Designing an antibody against a lipocalin-like protein

The target is a lipocalin-like domain-containing protein from Alphaproteobacteria, possibly just one domain of it. The binder is an antibody Fv with heavy and light chains, each numbered sequentially.

Target: MTRRASGLAKAFQGRWRIVEMDLWDNDYLDLLEPAYITFAGEHDGRFVFGAVQGSLDVRYGSRDGSACAEFSWEGLNDADPACGRGWVMLGTAGRLVGHIFIHNSDDSGFVAEPD

Starting design: VH: QVQLQESGAELVRPGASVKLSCKASGYTSTKAVMNWVKQRPGQGLEWIGNIFPGDDKINYNQKFKDKATLTVDKSSNTAYIQLSSPTSEDSAVYYCTRDEETKTYWGQGTTLTVSA VL: DIQLTQSPALMSASPGEKVTMTCSASSSITRVYWYQQKPRSSPKPWIYLASFLISGVPARFSGSGSGTSYSLTISSMEAEDAATYYCQQIPNLIATFGGGTKLELK

Folding the sequences together gives this model.
Amino acid sequence: MTRRASGLAKAFQGRWRIVEMDLWDNDYLDLLEPAYITFAGEHDGRFVFGAVQGSLDVRYGSRDGSACAEFSWEGLNDADPACGRGWVMLGTAGRLVGHIFIHNSDDSGFVAEPD
Amino acid sequence: QVQLQESGAELVRPGASVKLSCKASGYTSTKAVMNWVKQRPGQGLEWIGNIFPGDDKINYNQKFKDKATLTVDKSSNTAYIQLSSPTSEDSAVYYCTRDEETKTYWGQGTTLTVSA
Amino acid sequence: DIQLTQSPALMSASPGEKVTMTCSASSSITRVYWYQQKPRSSPKPWIYLASFLISGVPARFSGSGSGTSYSLTISSMEAEDAATYYCQQIPNLIATFGGGTKLELK
């Protein structure tokens, strides 16, 4: 068992308010509810932005001196089943900086803050 | 790869408002954050606050909320700190820092002396 | 506001000695950073997220801890390691520094 992997998960744990996305404006982000991404436990999480929502399957690591969470997700885009992938890095200013991909569809960078 | 150039040393009288600058150059991200840090002679580091140029969000250390005003000029990529009603307690080195996603860059520091 | 208390405030070590300094938080934290500062120089990032070394930091340095207690360890002191070390945390976008530990060469 590596204590390093557990420590990385803890650094991301909690609820993060998505405050900006590259592809969508702020009016869209909070369409269903205030946009967010959560990380919990060793592999779990969830996000909502606009009409998109998903459950995460997360893997934590370190890349080039930075902590990183990589994930796949499944859920809905509006009423349609959707899935995809993404990654997030923990910025030194206390924000998350990451990217969400919708399978065979749009992708966007995002920024999140502690909620 | 990012360079921070702070304004030169300042000597001011008590009560004379002062504004320090920090210009960022090199490759910079639109998601970067500018911070200010105070260090009095022989003392530790105190974080003053930050400003997020992309969305103009500003956070202050409560201790400095009535002392410091942070601003940014996006066109010149320059951050500013203005100190109101300076006293001898404000004599210090003021560092600007820039958080470029996962890396932090420090300026050389600006020495402010408030004459007694 | 979370307070960070570093101890000892001042310590010395001979070349080759193991050095350990601590950073204690008034409540549980998860994101701890360490900086090294030498006289007349700006602080340098040293360790991020408690245990990851910044590029260029010698492998003799390590960081550890969780909850309210974190430490920076030098496995074998070298003369160039004499400096002041600060811990920092950033809850809710508000950063806080510890008071520092000054490490001198004995």

The site centres on the target's Thr92–Ala93 loop, flanked by Leu90 and Arg95, with Ser66 and Glu113 among the surrounding residues. All structures and binding effects here come from computation, not measurement.

1. Do light p.Arg31Gly and p.Tyr48Arg damage the interface? Yes, predicted binding suffers. Glycine gives up light Arg31's packing on target Leu90. Light Arg48 hydrogen-bonds to target Ser66 and touches Thr92, but loses the tyrosine's bond to the Gly65 backbone. Light-chain packing on target Ala93 and Gly94 also goes, and small gains elsewhere apparently fail to compensate.

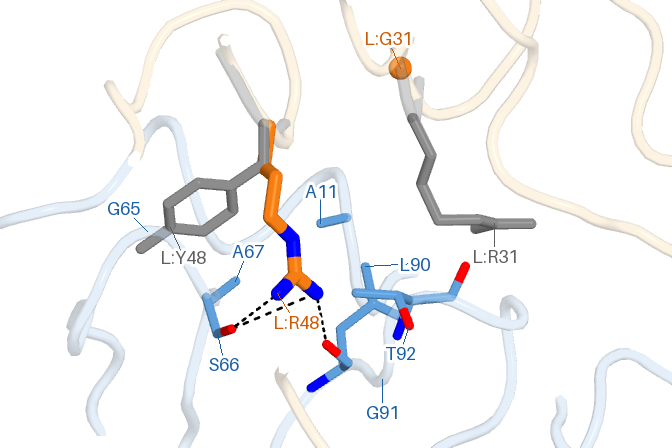
Light p.Tyr48Arg and p.Arg31Gly near target Gly65, Ser66, Leu90 and Thr92, with old side chains gray, new ones orange and target residues blue. Here and below, any dashes link polar atoms that lie close in one sampled model; a bond that most other predictions lack is treated as absent in the text.

2. What should we expect from heavy p.Asp99Pro with light p.Tyr33Arg and p.Tyr48Asn? Binding is likely much impaired, and the complex cannot be modelled confidently. Proline cannot reproduce heavy Asp99's side-chain hydrogen bond to target Thr92, and both aromatic rings are gone, so the blame cannot be assigned.

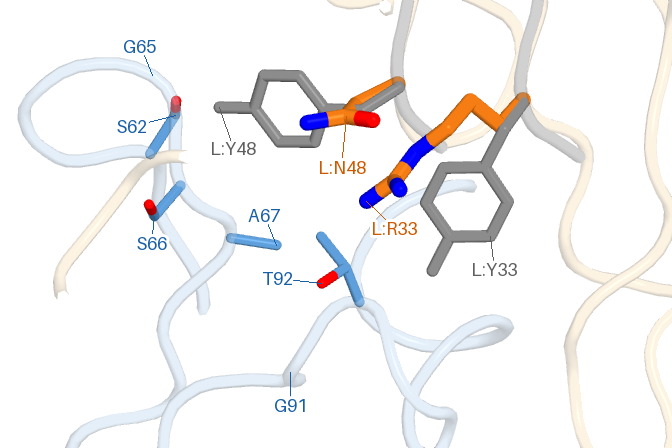
An overlay of light p.Tyr48Asn and p.Tyr33Arg near target Gly65, Ser66 and Thr92.

3. With heavy p.Asp99Glu and light p.Leu49Met, is affinity lower than in the best design so far? Yes, predicted affinity falls. Methionine still packs on target Leu90, and the longer glutamate adds bonds to the backbone of target Thr92 and Ala93. However, heavy Glu101 loses its backbone pairing with Thr92, suggesting that extra reach may disturb a close fit.

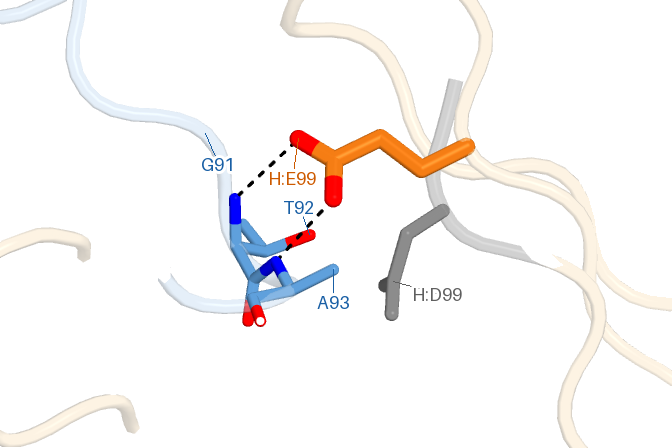
Heavy p.Asp99Glu beside target Gly91, Thr92 and Ala93.

4. After heavy p.Phe52Asp, does the binder attach better? No, it is predicted to attach less well, with no reliable placement. The phenylalanine lies against target Arg95. An acid looks like a natural partner, but arginine also offers a long surface for packing, which a short aspartate probably covers poorly.

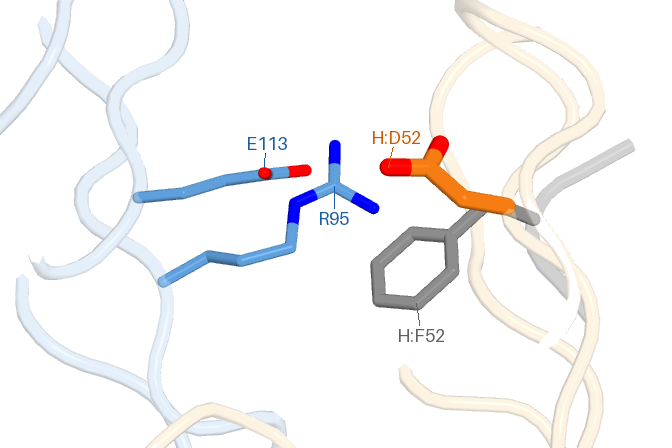
Heavy p.Phe52Asp near target Arg95 and Glu113.

5. Would heavy p.Phe52Tyr with light p.Phe52Tyr and p.Leu93Asp bind better or worse? Far worse, by prediction, and the binder's position becomes uncertain. Light Leu93 packs on target Gly94, Glu113 and Pro114, so an aspartate there could repel Glu113. The hydroxyls added near target Arg95 and Leu8 may also contribute.

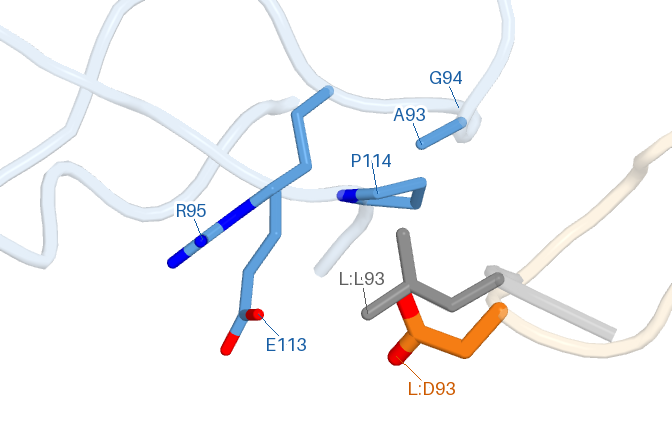
Light p.Leu93Asp near target Gly94, Glu113 and Pro114.

6. If we introduce light p.Ala95Lys, does binding go down? No, predicted binding rises sharply, and this becomes the best design so far. The alanine makes no lasting contact, whereas lysine hydrogen-bonds to the backbone of target Thr92. Its long side chain and terminal amine seem well suited to reaching a backbone carbonyl.

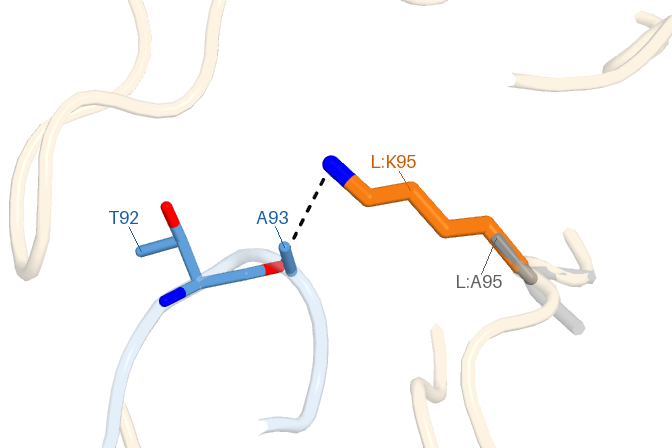
Light p.Ala95Lys beside target Thr92 and Ala93.

7. Do heavy p.Asp55Arg with light p.Leu49Glu and p.Ile90Phe harm the interface? Yes, predicted binding suffers badly, and the binder sits differently. Heavy position 55 trades its salt bridge with target Arg95 for contact with Leu23. Light Glu49 meets target Val97, and light Phe90 loses the isoleucine's contact with Thr92. Repulsion from Arg95 is one possible cause.

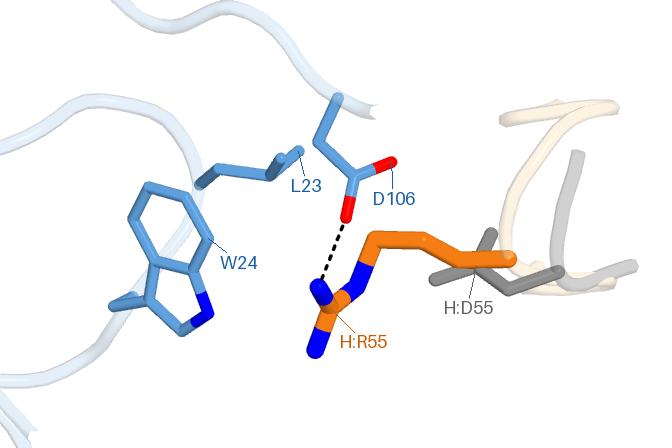
An overlay of heavy p.Asp55Arg near target Leu23, Trp24 and Asp106.

8. What is the expected effect of heavy p.Glu101Asp and light p.Pro91Arg? Binding likely improves, and both edits carry forward. Heavy Asp101 keeps its backbone bonds to target Thr92, while light Arg91 has no persistent partner. Light Tyr33 and Tyr48 now pack on Thr92, though Tyr48 gives up bonds to target Gly65 and Ser66. The benefit may therefore be indirect.

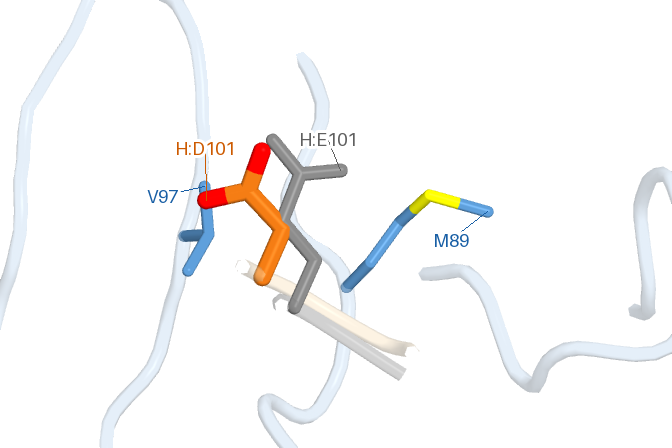
Heavy p.Glu101Asp near target Met89 and Val97.

9. Do heavy p.Asp99Asn and light p.Phe52Ser leave less affinity? Yes, far less is predicted, with no dependable model of the complex. Asparagine removes the charge from a hydrogen-bond partner of target Thr92. Serine is too small to cover target Leu8, Ser62 and Gly65 to Ala67 as the ring does. Either change could be responsible.

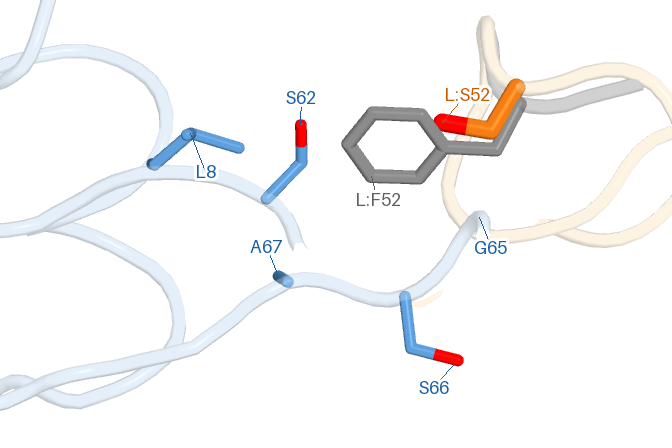
An overlay of light p.Phe52Ser near target Leu8, Ser62 and Gly65 to Ala67.

10. After heavy p.Phe52Thr, p.Asp55Ile and p.Thr104Lys, does the binder attach better? No, predicted attachment is much poorer and its placement unclear. The edits replace residues that pack on target Ala93 and Arg95, form a salt bridge with Arg95, and hydrogen-bond to Thr92, respectively. Their separate costs are unknown.

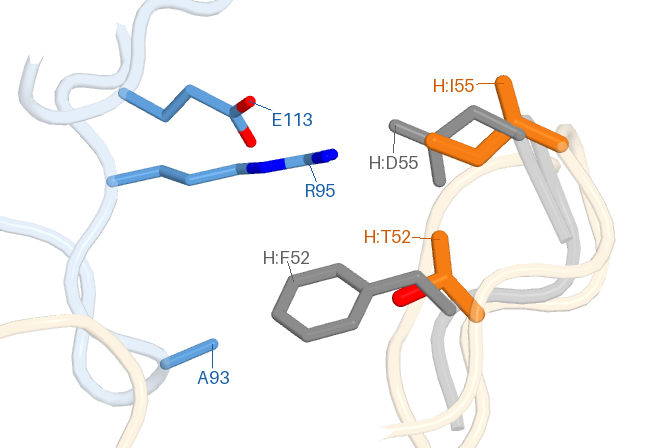
An overlay of heavy p.Phe52Thr and p.Asp55Ile near target Ala93, Arg95 and Glu113.

11. Would heavy p.Lys31Arg, p.Phe52Met and p.Gly54Ser bind better or worse? Better, by prediction, so all are kept. Heavy position 31 exchanges a salt bridge with target Asp22 for a backbone hydrogen bond with Arg95. Methionine still packs on Arg95, so a ring appears unnecessary. Serine adds packing on target Val19 and Glu20 and a hydrogen bond to Glu20. The gain, attributable to no single edit, comes even though heavy Asp55 and Lys57 lose their salt bridges with target Arg95 and Glu113.

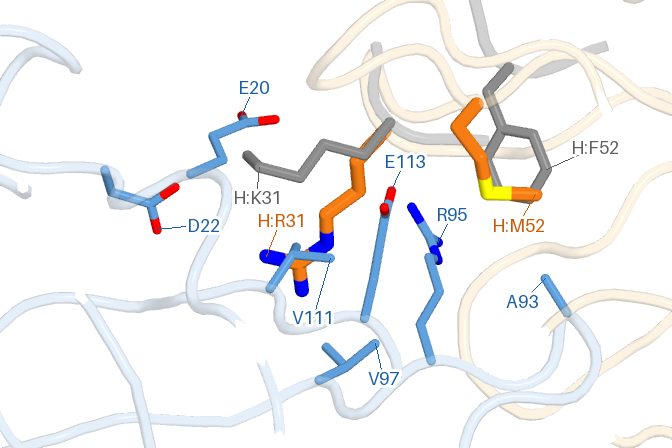
Heavy p.Lys31Arg and p.Phe52Met near target Glu20, Asp22 and Arg95.

12. If we introduce heavy p.Arg31Ala with light p.Tyr48Arg and p.Leu49Ala, does binding go down? Yes, predicted binding drops steeply as the binder relocates. Heavy position 31 leaves target Arg95 for Gln13, Ala40 and Gly41. Light position 48 leaves target Thr92 for Arg3 and Glu42, and light Ala49 loses the leucine's packing on Ala67 and Leu90.

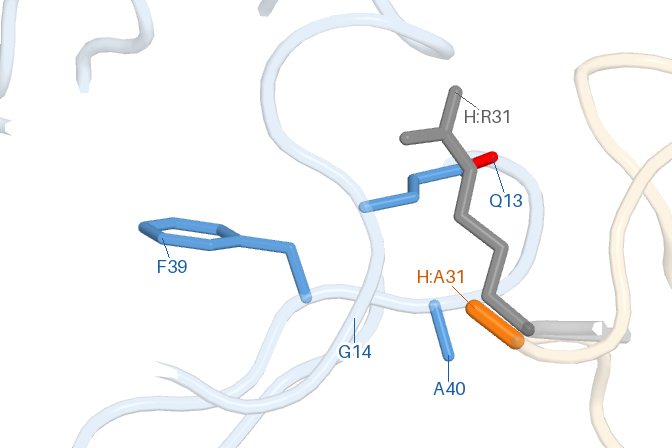
An overlay of heavy p.Arg31Ala near target Gln13, Gly14, Phe39 and Ala40.

13. Does light p.Tyr48Arg alone damage the interface? Yes, predicted binding suffers greatly. The tyrosine packs on target Thr92, whereas arginine forms a salt bridge with target Asp78 in a different binding arrangement. This edit is thus costly by itself, suggesting that the framework ring helps seat the binder.

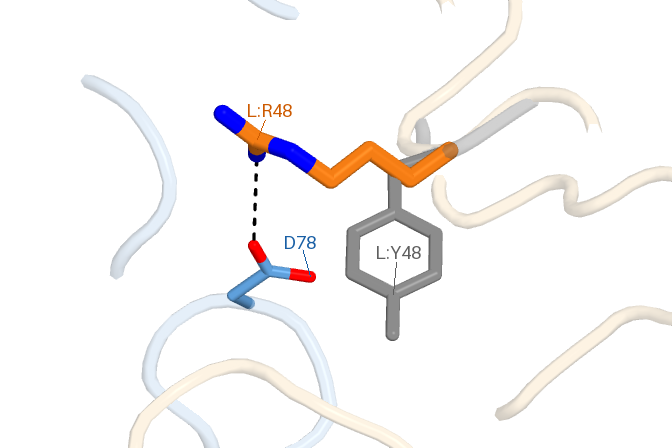
An overlay of light p.Tyr48Arg near target Asp78.

14. What should we expect from light p.Tyr33Thr? Binding is likely comparable to the best design so far, which stays unchanged. The shorter threonine loses contact with target Thr92, so this ring appears dispensable.

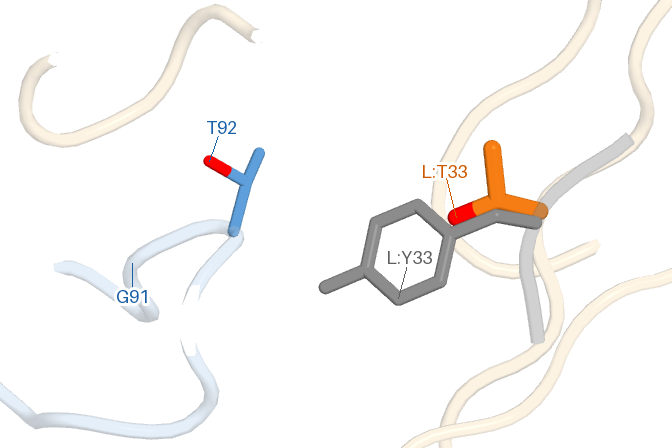
Light p.Tyr33Thr near target Gly91 and Thr92.

15. Does heavy p.Ser54Phe leave less affinity? No, predicted affinity is about the same, and the serine stays. Phenylalanine loses the hydrogen bond to target Glu20 but still packs on Val19 and Glu20 and also reaches Val111. The added packing may offset the lost bond.

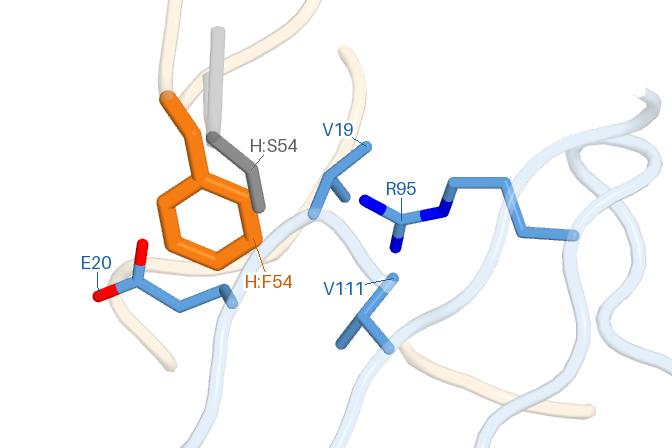
Heavy p.Ser54Phe near target Val19, Glu20 and Val111.

The best overall is design 11, predicted to bind far better than the start, with a confidently modelled interface. It carries heavy p.Lys31Arg, p.Phe52Met, p.Gly54Ser and p.Glu101Asp, plus light p.Pro91Arg and p.Ala95Lys.

Final design: VH: QVQLQESGAELVRPGASVKLSCKASGYTSTRAVMNWVKQRPGQGLEWIGNIMPSDDKINYNQKFKDKATLTVDKSSNTAYIQLSSPTSEDSAVYYCTRDEDTKTYWGQGTTLTVSA VL: DIQLTQSPALMSASPGEKVTMTCSASSSITRVYWYQQKPRSSPKPWIYLASFLISGVPARFSGSGSGTSYSLTISSMEAEDAATYYCQQIRNLIKTFGGGTKLELK

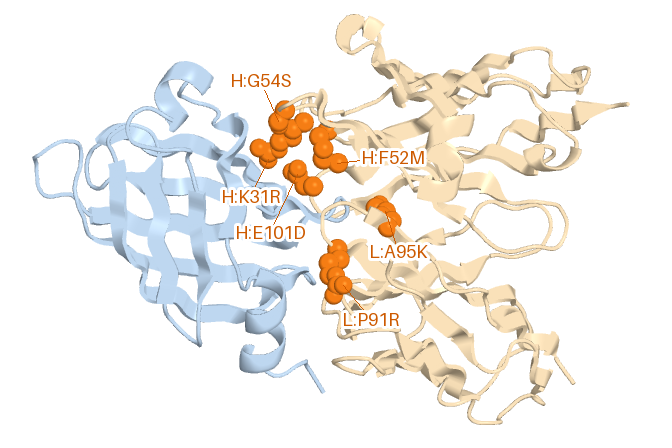
The whole final complex, with the target pale blue, the binder pale orange and side chains that differ from the start as orange spheres.

The predictions favor a binder that surrounds target Thr92 with hydrogen bonds, here from heavy Asp99 and Thr104, the backbone of heavy Asp101, and light Lys95, the clearest individual gain. They also favor packing around that centre: light Tyr48 on Thr92, and nonpolar light Leu49, Phe52, Ile90 and Leu93 on target Leu90, Leu8, Ala93 and Gly94, respectively. Target Arg95 seems to suit a sizeable nonpolar side chain at heavy 52, while light 33 and heavy 54 tolerate different sizes.

The predictions argue against arginine at light 48 and aspartate at heavy 52. Replacing heavy Asp99 or putting acids at light 49 or 93 also looks risky, although the evidence comes only from combined edits.